Designing a minibinder against an SCP domain-containing protein

The target is an SCP domain-containing protein from Rhodobacterales.

Target sequence: MTRIFLLAAAAAVTLSACAPSPLTTTEPRLGADGQPLPRVYNISRADESRILYRMLDSVNALRSQQRLASLELNSQLRAAAATHSRDMSVQNRPWAFGSDGSSPLDRVRNAGYTGEFLGQAISESFETELQTLEAWMDEPGPREIILDPQAREMGFAWLQEPGGKIWWTLVTGAPAGSGAQIAGL

Starting binder sequence: MRSKRERVEEIIARLDDLLENGEFEDEEEKENLREIKALVESIYRERGEDLTEETAAEIVERYRSRFEGYNPRYFQIFEEFLIIYFRQ

Modelled complex:
């Protein structure tokens, strides 16, 4: 159906339909029938910083190609992203609004962010953060969020379920007055 | 950055492409997507530039349970439309 593996509507990625590369490949796992099991991308706690900065660096490389300002990580936007990744898992839906009715803007405000919310990209997949970014760039909406000229800050978080499914959330923002705050120097 | 009108028109075009070229399990799933498109068009016609995040949250709460049994991508596209209006 869809060729874009990061569309939330492309949640056809299941453990049985996906064969993501493992973080290590020393031995293949076999099913009861003797055939290799699909490989699952597992994220350990030791991987968290690497994944976060790999996403940031990749986003900023794409932005640099468009002559856009680099994004900086923001802990409040990351907290909003982490909250939503957990909620998507709980509701088992790749939806932008929370199960409590909260909007992306509400979550950013509730995390204490005082800047301007600009956008949110979400995904449900079994794939890497870089494959996730690639799919976001294939869709007009998420692509505009990643390449927003007004964006200055980014939060990125995920939750991986025991079965390997990953709920990804990226949130962008700009500090108050960043676009119009020339006089505030 | 594209205007709100251009972004809404692109969303409607994506819904039209899915209705024309998509694969559906049955006619009920396709009708669900038609309902999503009809909602996008109706809300855009009625509210245009006046949609707020509070109103969007009320709309989501009203409709989420109606669409939970179908391809979740369809409702995700509906949410994408609503979120266009969070930026001024």
């Amino acid at each position: 159906m869809t060729r874009i593996f990061l569309l939330a509507a492309a949640a056809a990625v299941t453990l049985s339909a996906c064969a993501p590369s493992p973080l290590t490949t020393t031995e293949p796992r076999l099913g009861a029938d003797g055939q290799p099991l699909p490989r699952v991308y597992n994220i350990s706690r030791a991987d968290e910083s690497r994944i976060l900065y790999r996403m940031l660096d990749s986003v900023n490389a794409l932005r640099s190609q468009q002559r856009l300002a680099s994004l900086e990580l923001n802990s409040q936007l990351r907290a909003a992203a982490a909250t939503h990744s957990r909620d998507m898992s709980v509701q088992n839906r790749p939806w932008a609004f929370g199960s409590d009715g909260s909007s992306p803007l509400d979550r950013v405000r509730n995390a204490g962010y005082t800047g301007e919310f600009l956008g949110q990209a979400i995904s449900e997949s079994f794939e890497t953060e870089l494959q996730t970014l690639e799919a976001w760039m294939d869709e007009p909406g998420p692509r505009e969020i990643i390449l927003d000229p007004q964006a200055r800050e980014m939060g990125f978080a995920w939750l991986q379920e025991p079965g390997g499914k990953i709920w990804w959330t990226l949130v962008t923002g700009a500090p108050a007055g960043s676009g119009a705050q020339i006089a505030g120097l | 950055m594209r205007s709100k009108r251009e972004r809404v028109e692109e969303i409607i075009a994506r819904l039209d492409d899915l209705l024309e070229n998509g694969e559906f399990e049955d006619e009920e799933e396709k009708e669900n997507l038609r309902e999503i498109k009809a909602l996008v068009e109706s809300i855009y016609r009625e509210r245009g530039e006046d949609l707020t995040e509070e109103t969007a949250a009320e709309i989501v709460e009203r409709y989420r349970s109606r669409f939970e049994g179908y391809n979740p991508r369809y409702f995700q596209i509906f949410e994408e439309f609503l979120i266009i209006y969070f930026r001024q």

All structures here are computed, so every effect on binding is a prediction rather than a measurement.

1. Q: What does Phe67Gly do in the binder's third helix? A: This candidate is expected to be a far weaker binder than the starting design. Phe67 only grazes target Trp95, yet with glycine the binder cannot be placed reliably on the target. So small a contact hardly explains the loss; removing the ring and adding a flexible residue may destabilize the binder's own fold.

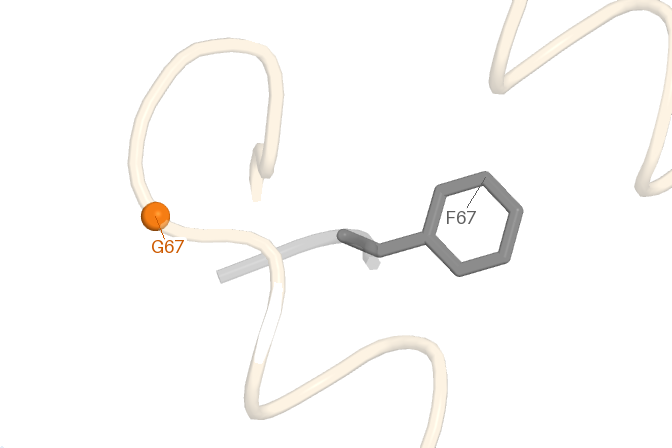
Phe67Gly is overlaid on the earlier pose, with the old side chain gray, the new residue orange and no target residue (blue in other close-ups) near enough to draw. Here and below, any dashes link polar atoms that lie close in one sampled model; only those that persist from model to model count as bonds in the text.

2. Q: How does Glu79Arg fare in the fourth helix? A: It comes out far behind the starting design in the prediction. Glu79 lies against target Trp95, Ala96 and Phe97 and hydrogen bonds to the backbone of Ala96 and Phe97. Arginine yields no dependable binding arrangement, probably because its longer side chain donates hydrogen bonds where glutamate accepts them.

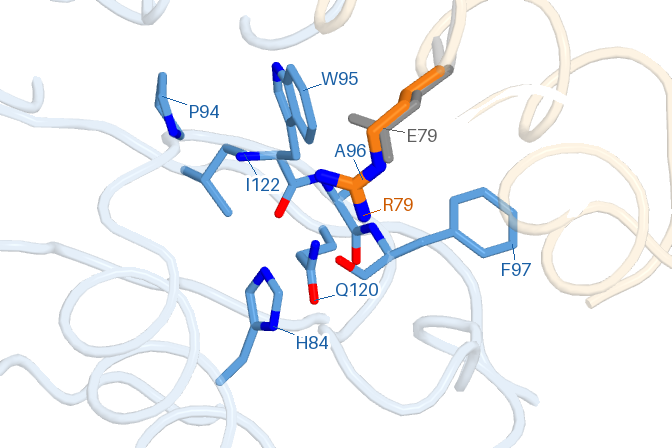
Glu79Arg is overlaid on the earlier pose near target Trp95, Ala96 and Phe97.

3. Q: What happens with Phe75Arg, also in the fourth helix? A: The candidate greatly underperforms the starting design in silico. Arginine still rests against target Trp95, as phenylalanine does, but binder Pro72 loses contact with target Pro94. A flexible, charged side chain may be a poor substitute for an aromatic ring beside this tryptophan.

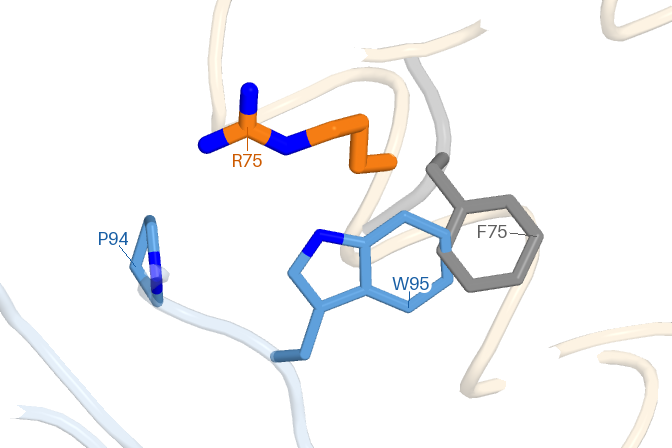
Phe75Arg is shown with target Pro94 and Trp95.

4. Q: What is the effect of Pro72Leu/Glu80Ile, both in the fourth helix? A: By the score, the pair is far inferior to the starting design. Pro72 nestles against target Pro94 and Trp95 and makes a backbone hydrogen bond to Trp95, while Glu80 only brushes target Gly141. The mutated binder has no convincing placement. Losing the rigid proline seems the likelier cause, but the mutations are not tested separately.

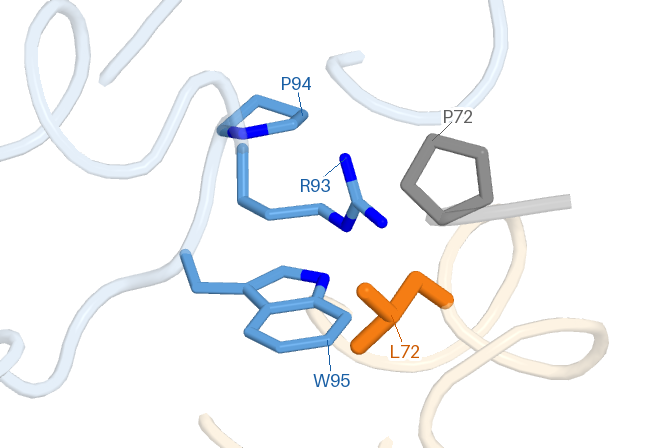
Pro72Leu is overlaid on the earlier pose beside target Arg93, Pro94 and Trp95.

5. Q: How does shortening a side chain with Glu79Asp affect the design? A: The result is expected to be a much weaker binder than the starting design. The modeled complex becomes too uncertain to show whether aspartate keeps glutamate's hydrogen bonds to the backbone of target Ala96 and Phe97. Aspartate has the same charge but is one carbon shorter, which suggests that reach matters here.

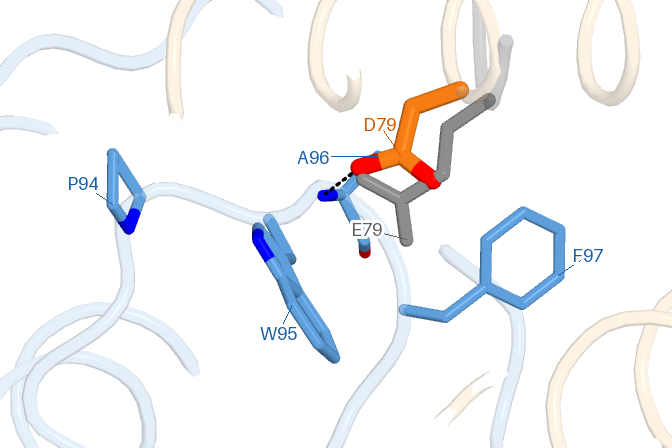
Glu79Asp appears with target Pro94, Trp95, Ala96 and Phe97.

6. Q: What does Phe86Leu do at the end of the fourth helix? A: It outperforms the starting design in silico and becomes the best design so far. Phenylalanine contacts target Phe97, Ser103, Leu105 and Phe117, whereas leucine sits against target Pro104 and Phe117. The smaller, still hydrophobic side chain may fit this patch more comfortably, even though it touches less of it.

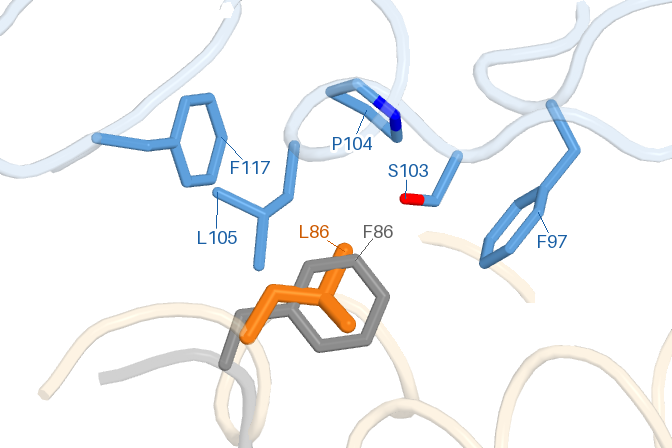
Phe86Leu is shown among target Phe97, Ser103, Pro104, Leu105 and Phe117.

7. Q: With Leu86 carried forward, how does Arg64Leu fare in the third helix? A: In the prediction, it comes out behind the best design so far. Arginine touches target Trp95 and hydrogen bonds to target Gln91 and the backbone of Phe97 and Gly98. Leucine lies against target Arg93 and Trp95 but cannot make those bonds. Binder Glu68 gains a salt bridge to target Arg93, while binder Glu68 and Pro72 lose backbone hydrogen bonds. The lost hydrogen bonding probably outweighs the gains.

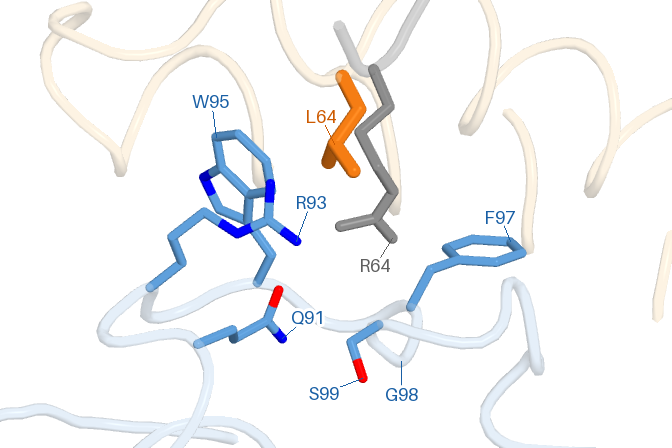
Arg64Leu appears near target Gln91, Arg93, Trp95, Phe97 and Gly98.

8. Q: What follows from Phe75Trp/Glu79Arg in the fourth helix? A: This candidate underperforms the best design so far by a wide margin in silico. Both original residues contact target Trp95, and Glu79 also bonds to the adjoining target backbone; after mutation, no trustworthy complex emerges. Glu79Arg is very damaging alone and could account for the result, leaving the effect of tryptophan at position 75 unknown.

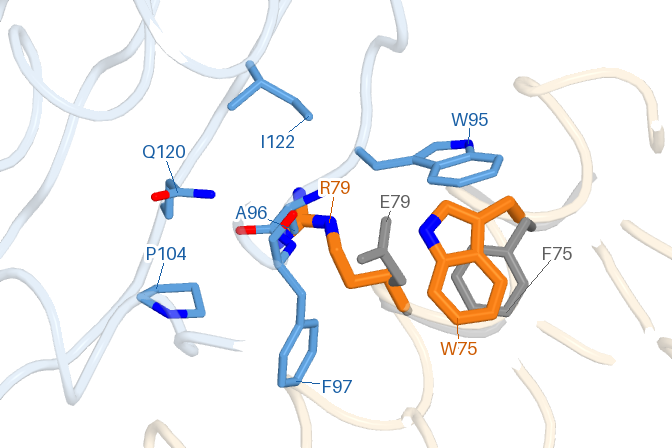
Phe75Trp/Glu79Arg is overlaid on the earlier pose near target Trp95, Ala96 and Phe97.

9. Q: What happens when Glu79Leu makes that position hydrophobic? A: The candidate is far inferior by the score to the best design so far, and its position on the target is unresolved. Leucine could in principle lie against target Trp95 and Phe97 as glutamate does, but its side chain cannot hydrogen bond. It would probably leave the target's backbone without a polar partner.

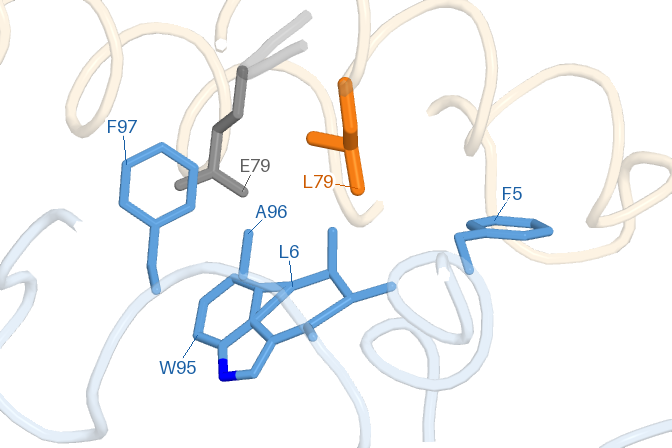
Glu79Leu is shown with target residues including Trp95, Ala96 and Phe97.

10. Q: How does Arg7Gln/Leu82Gln, in the first and fourth helices, compare? A: It is expected to be a far weaker binder than the best design so far. Arg7 makes only glancing contact with target Glu144, as does Leu82 with target Phe97, yet the candidate has no reliable bound arrangement. These contacts explain little. A polar residue at position 82 might disturb the binder's core, though neither mutation is isolated.

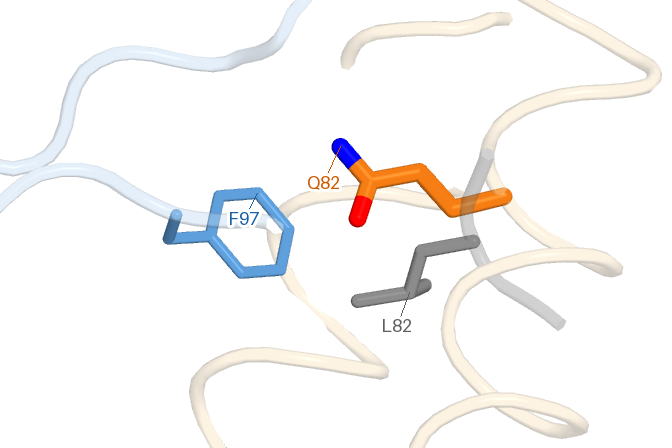
Leu82Gln appears beside target Phe97.

11. Q: What does removing a charge with Glu79Gln do? A: It comes out ahead in the prediction and joins Leu86 in the best design so far. Glutamine keeps the contacts with target Trp95 and Phe97 and the hydrogen bonds to the backbone of Ala96 and Phe97. Other contacts rearrange: binder Glu61 meets target Gly101 and binder Gln76 meets target Pro94, while binder Arg73 loses its salt bridge to target Glu139. Taken with arginine, aspartate and leucine, this suggests that the site needs a hydrogen bond acceptor of glutamate's length, and that a neutral one costs less to bury.

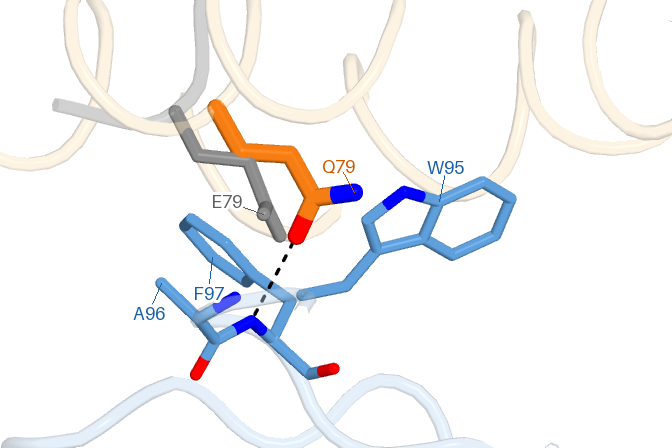
Glu79Gln is shown with target Trp95, Ala96 and Phe97.

12. Q: How does Glu80Tyr fare at the next position? A: It underperforms the best design so far in silico. Glu80 has no consistent target partner, whereas tyrosine reaches target Ala121, Gly141, Pro142 and Ile145 and hydrogen bonds to the backbone of Ile122. Salt bridges also form elsewhere, but binder Arg64 and Glu68 lose their hydrogen bonds to target Gly98 and Arg93, respectively. The added contacts may draw the binder away from more valuable ones.

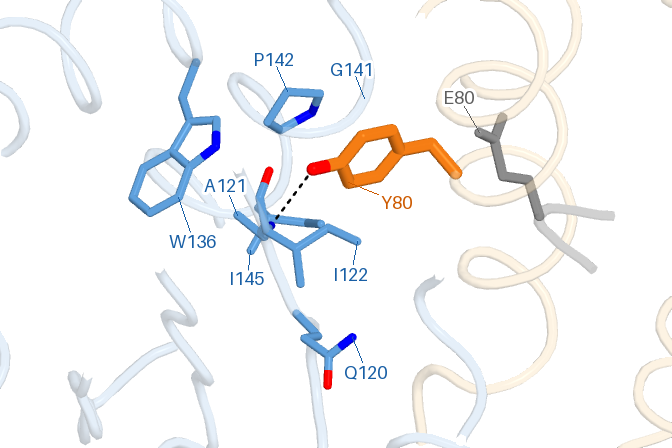
Glu80Tyr appears among target Ala121, Ile122, Gly141, Pro142 and Ile145.

13. Q: What is the effect of Arg64Ile in the third helix? A: By the score, it is inferior to the best design so far. Isoleucine touches target Trp95 but gives up arginine's hydrogen bonds to target Gln91 and the Gly98 backbone, and binder Pro72 no longer lies snugly against target Trp95. As with leucine, hydrophobic contact seems unable to replace arginine's polar links.

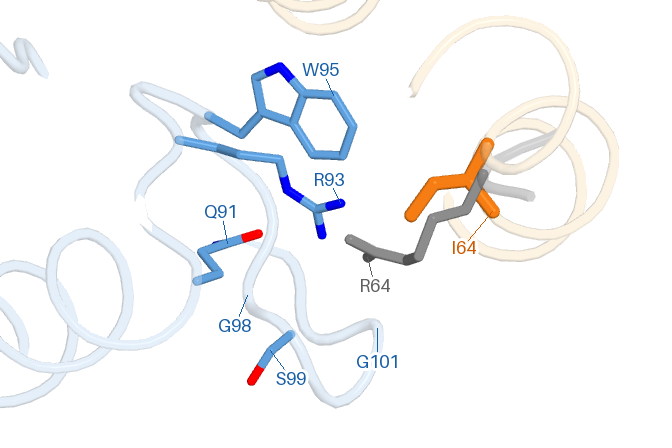
Arg64Ile is shown near target Gln91, Arg93, Trp95 and Gly98.

14. Q: What does Glu23Gln/Leu86Val do, in a loop and the fourth helix? A: The pair comes out far behind the best design so far in the prediction. Position 23 makes no lasting target contact with either residue. Leu86 sits against target Pro104 and Phe117, while valine only skims target Ser103, Leu105 and Phe117. Valine may be too short, and it favors helices less, but a contribution from Glu23Gln cannot be excluded.

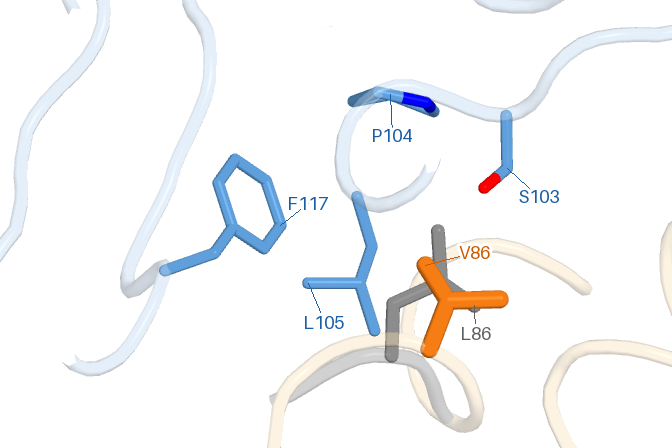
Leu86Val appears with target Ser103, Pro104, Leu105 and Phe117.

15. Q: How does Val60Phe fare in the third helix? A: This candidate is expected to be a much weaker binder than the best design so far. Either side chain contacts target Phe97, but with phenylalanine the binder shifts on the target. New contacts appear, such as binder Arg14 with target Pro140, while the backbone hydrogen bonds from binder Glu68 and Pro72 to target Arg93 and Trp95 disappear. The ring is probably too bulky for the original fit.

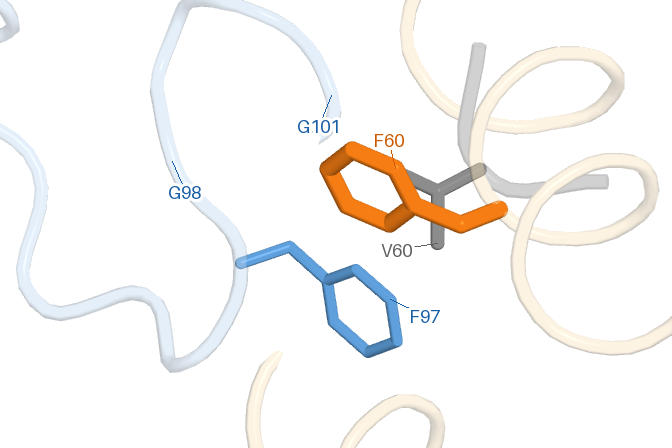
Val60Phe is shown with target Phe97, Gly98 and Gly101.

16. Q: What happens with Phe24Leu in a binder loop? A: It comes out about level with the best design so far in the prediction and is not kept. Neither residue has a persistent target contact, which may explain the tolerance. Binder Pro72 regains contact with target Pro94, and binder Gln76 bonds to the backbone of target Ala96, without evident benefit.

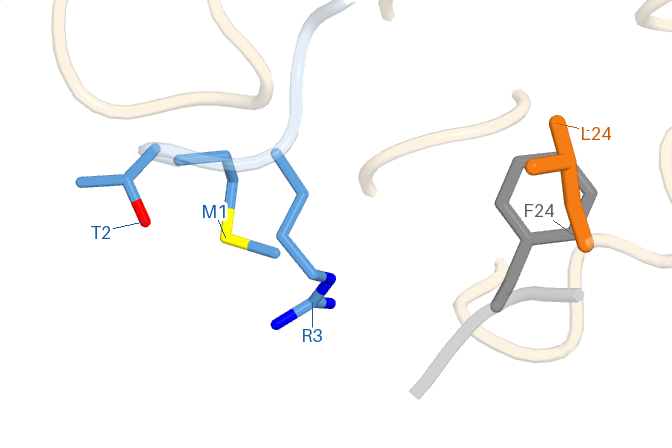
Phe24Leu appears with target Met1, Thr2 and Arg3.

17. Q: What does Thr52Pro/Glu53Pro do where a loop enters the third helix? A: The pair is superior by the score to the best design so far, and both mutations are kept. Position 52 has no regular target contact before or after. Glu53 hydrogen bonds to target Ser103 and touches Leu105, but lies near the target's likewise negative Asp106. Proline keeps the Leu105 contact and loses both the bond and the charge, while binder Ile83 loses contact with target Pro104. Reduced repulsion or a stiffer helix start could explain the gain, but neither mutation can be credited alone.

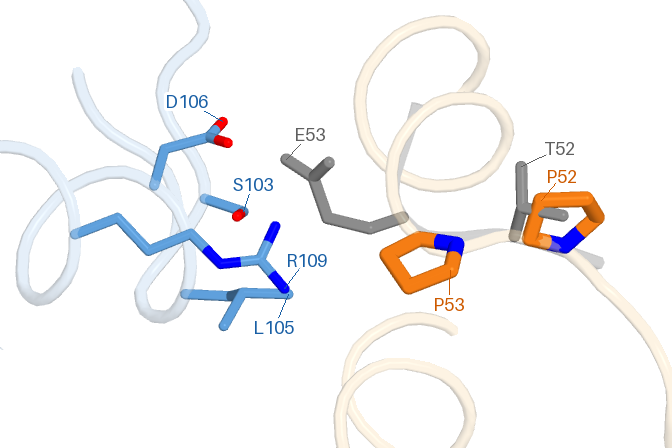
Thr52Pro/Glu53Pro is shown with target Ser103, Leu105, Asp106 and Arg109.

The best design overall carries Thr52Pro/Glu53Pro/Glu79Gln/Phe86Leu. It is expected to be a far stronger binder than the starting design, and its interface is modeled with confidence.

Final binder sequence: MRSKRERVEEIIARLDDLLENGEFEDEEEKENLREIKALVESIYRERGEDLPPETAAEIVERYRSRFEGYNPRYFQIFQEFLIIYLRQ

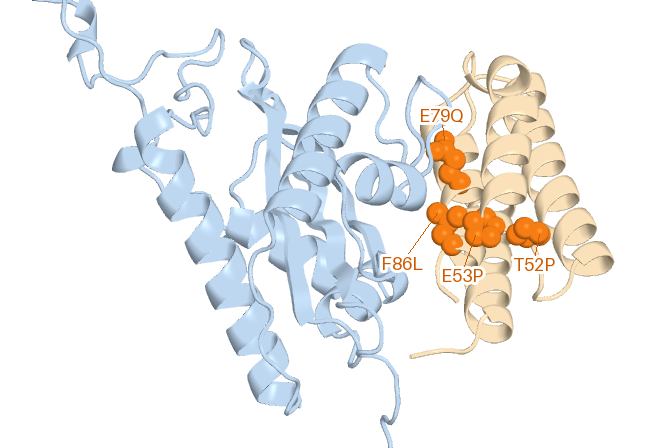
The whole final complex shows the target in pale blue and the binder in pale orange, with side chains that differ from the start as orange spheres.

The predictions favor a binder whose third and fourth helices hold the target stretch from Gln91 to Gly98. At binder position 79 they favor glutamine, or less strongly glutamate, to hydrogen bond with the backbone of target Ala96 and Phe97. They also favor keeping binder Arg64 for its hydrogen bonds, and the rings of binder Phe75 and probably Pro72 against target Trp95. Moderately sized hydrophobic residues suit the neighboring surface: binder Val60 against target Phe97, and binder Leu86 against target Pro104 and Phe117. Prolines at binder positions 52 and 53 are favored as a pair, perhaps partly because they remove a negative charge near target Asp106.

On the binder, the predictions argue against aspartate, leucine or arginine at 79, aliphatic replacements at 64, arginine at 75, glycine at 67 and a bulky ring at 60 or 80. Extra contacts elsewhere bring no predicted advantage when they come at the cost of hydrogen bonds to the target's central stretch.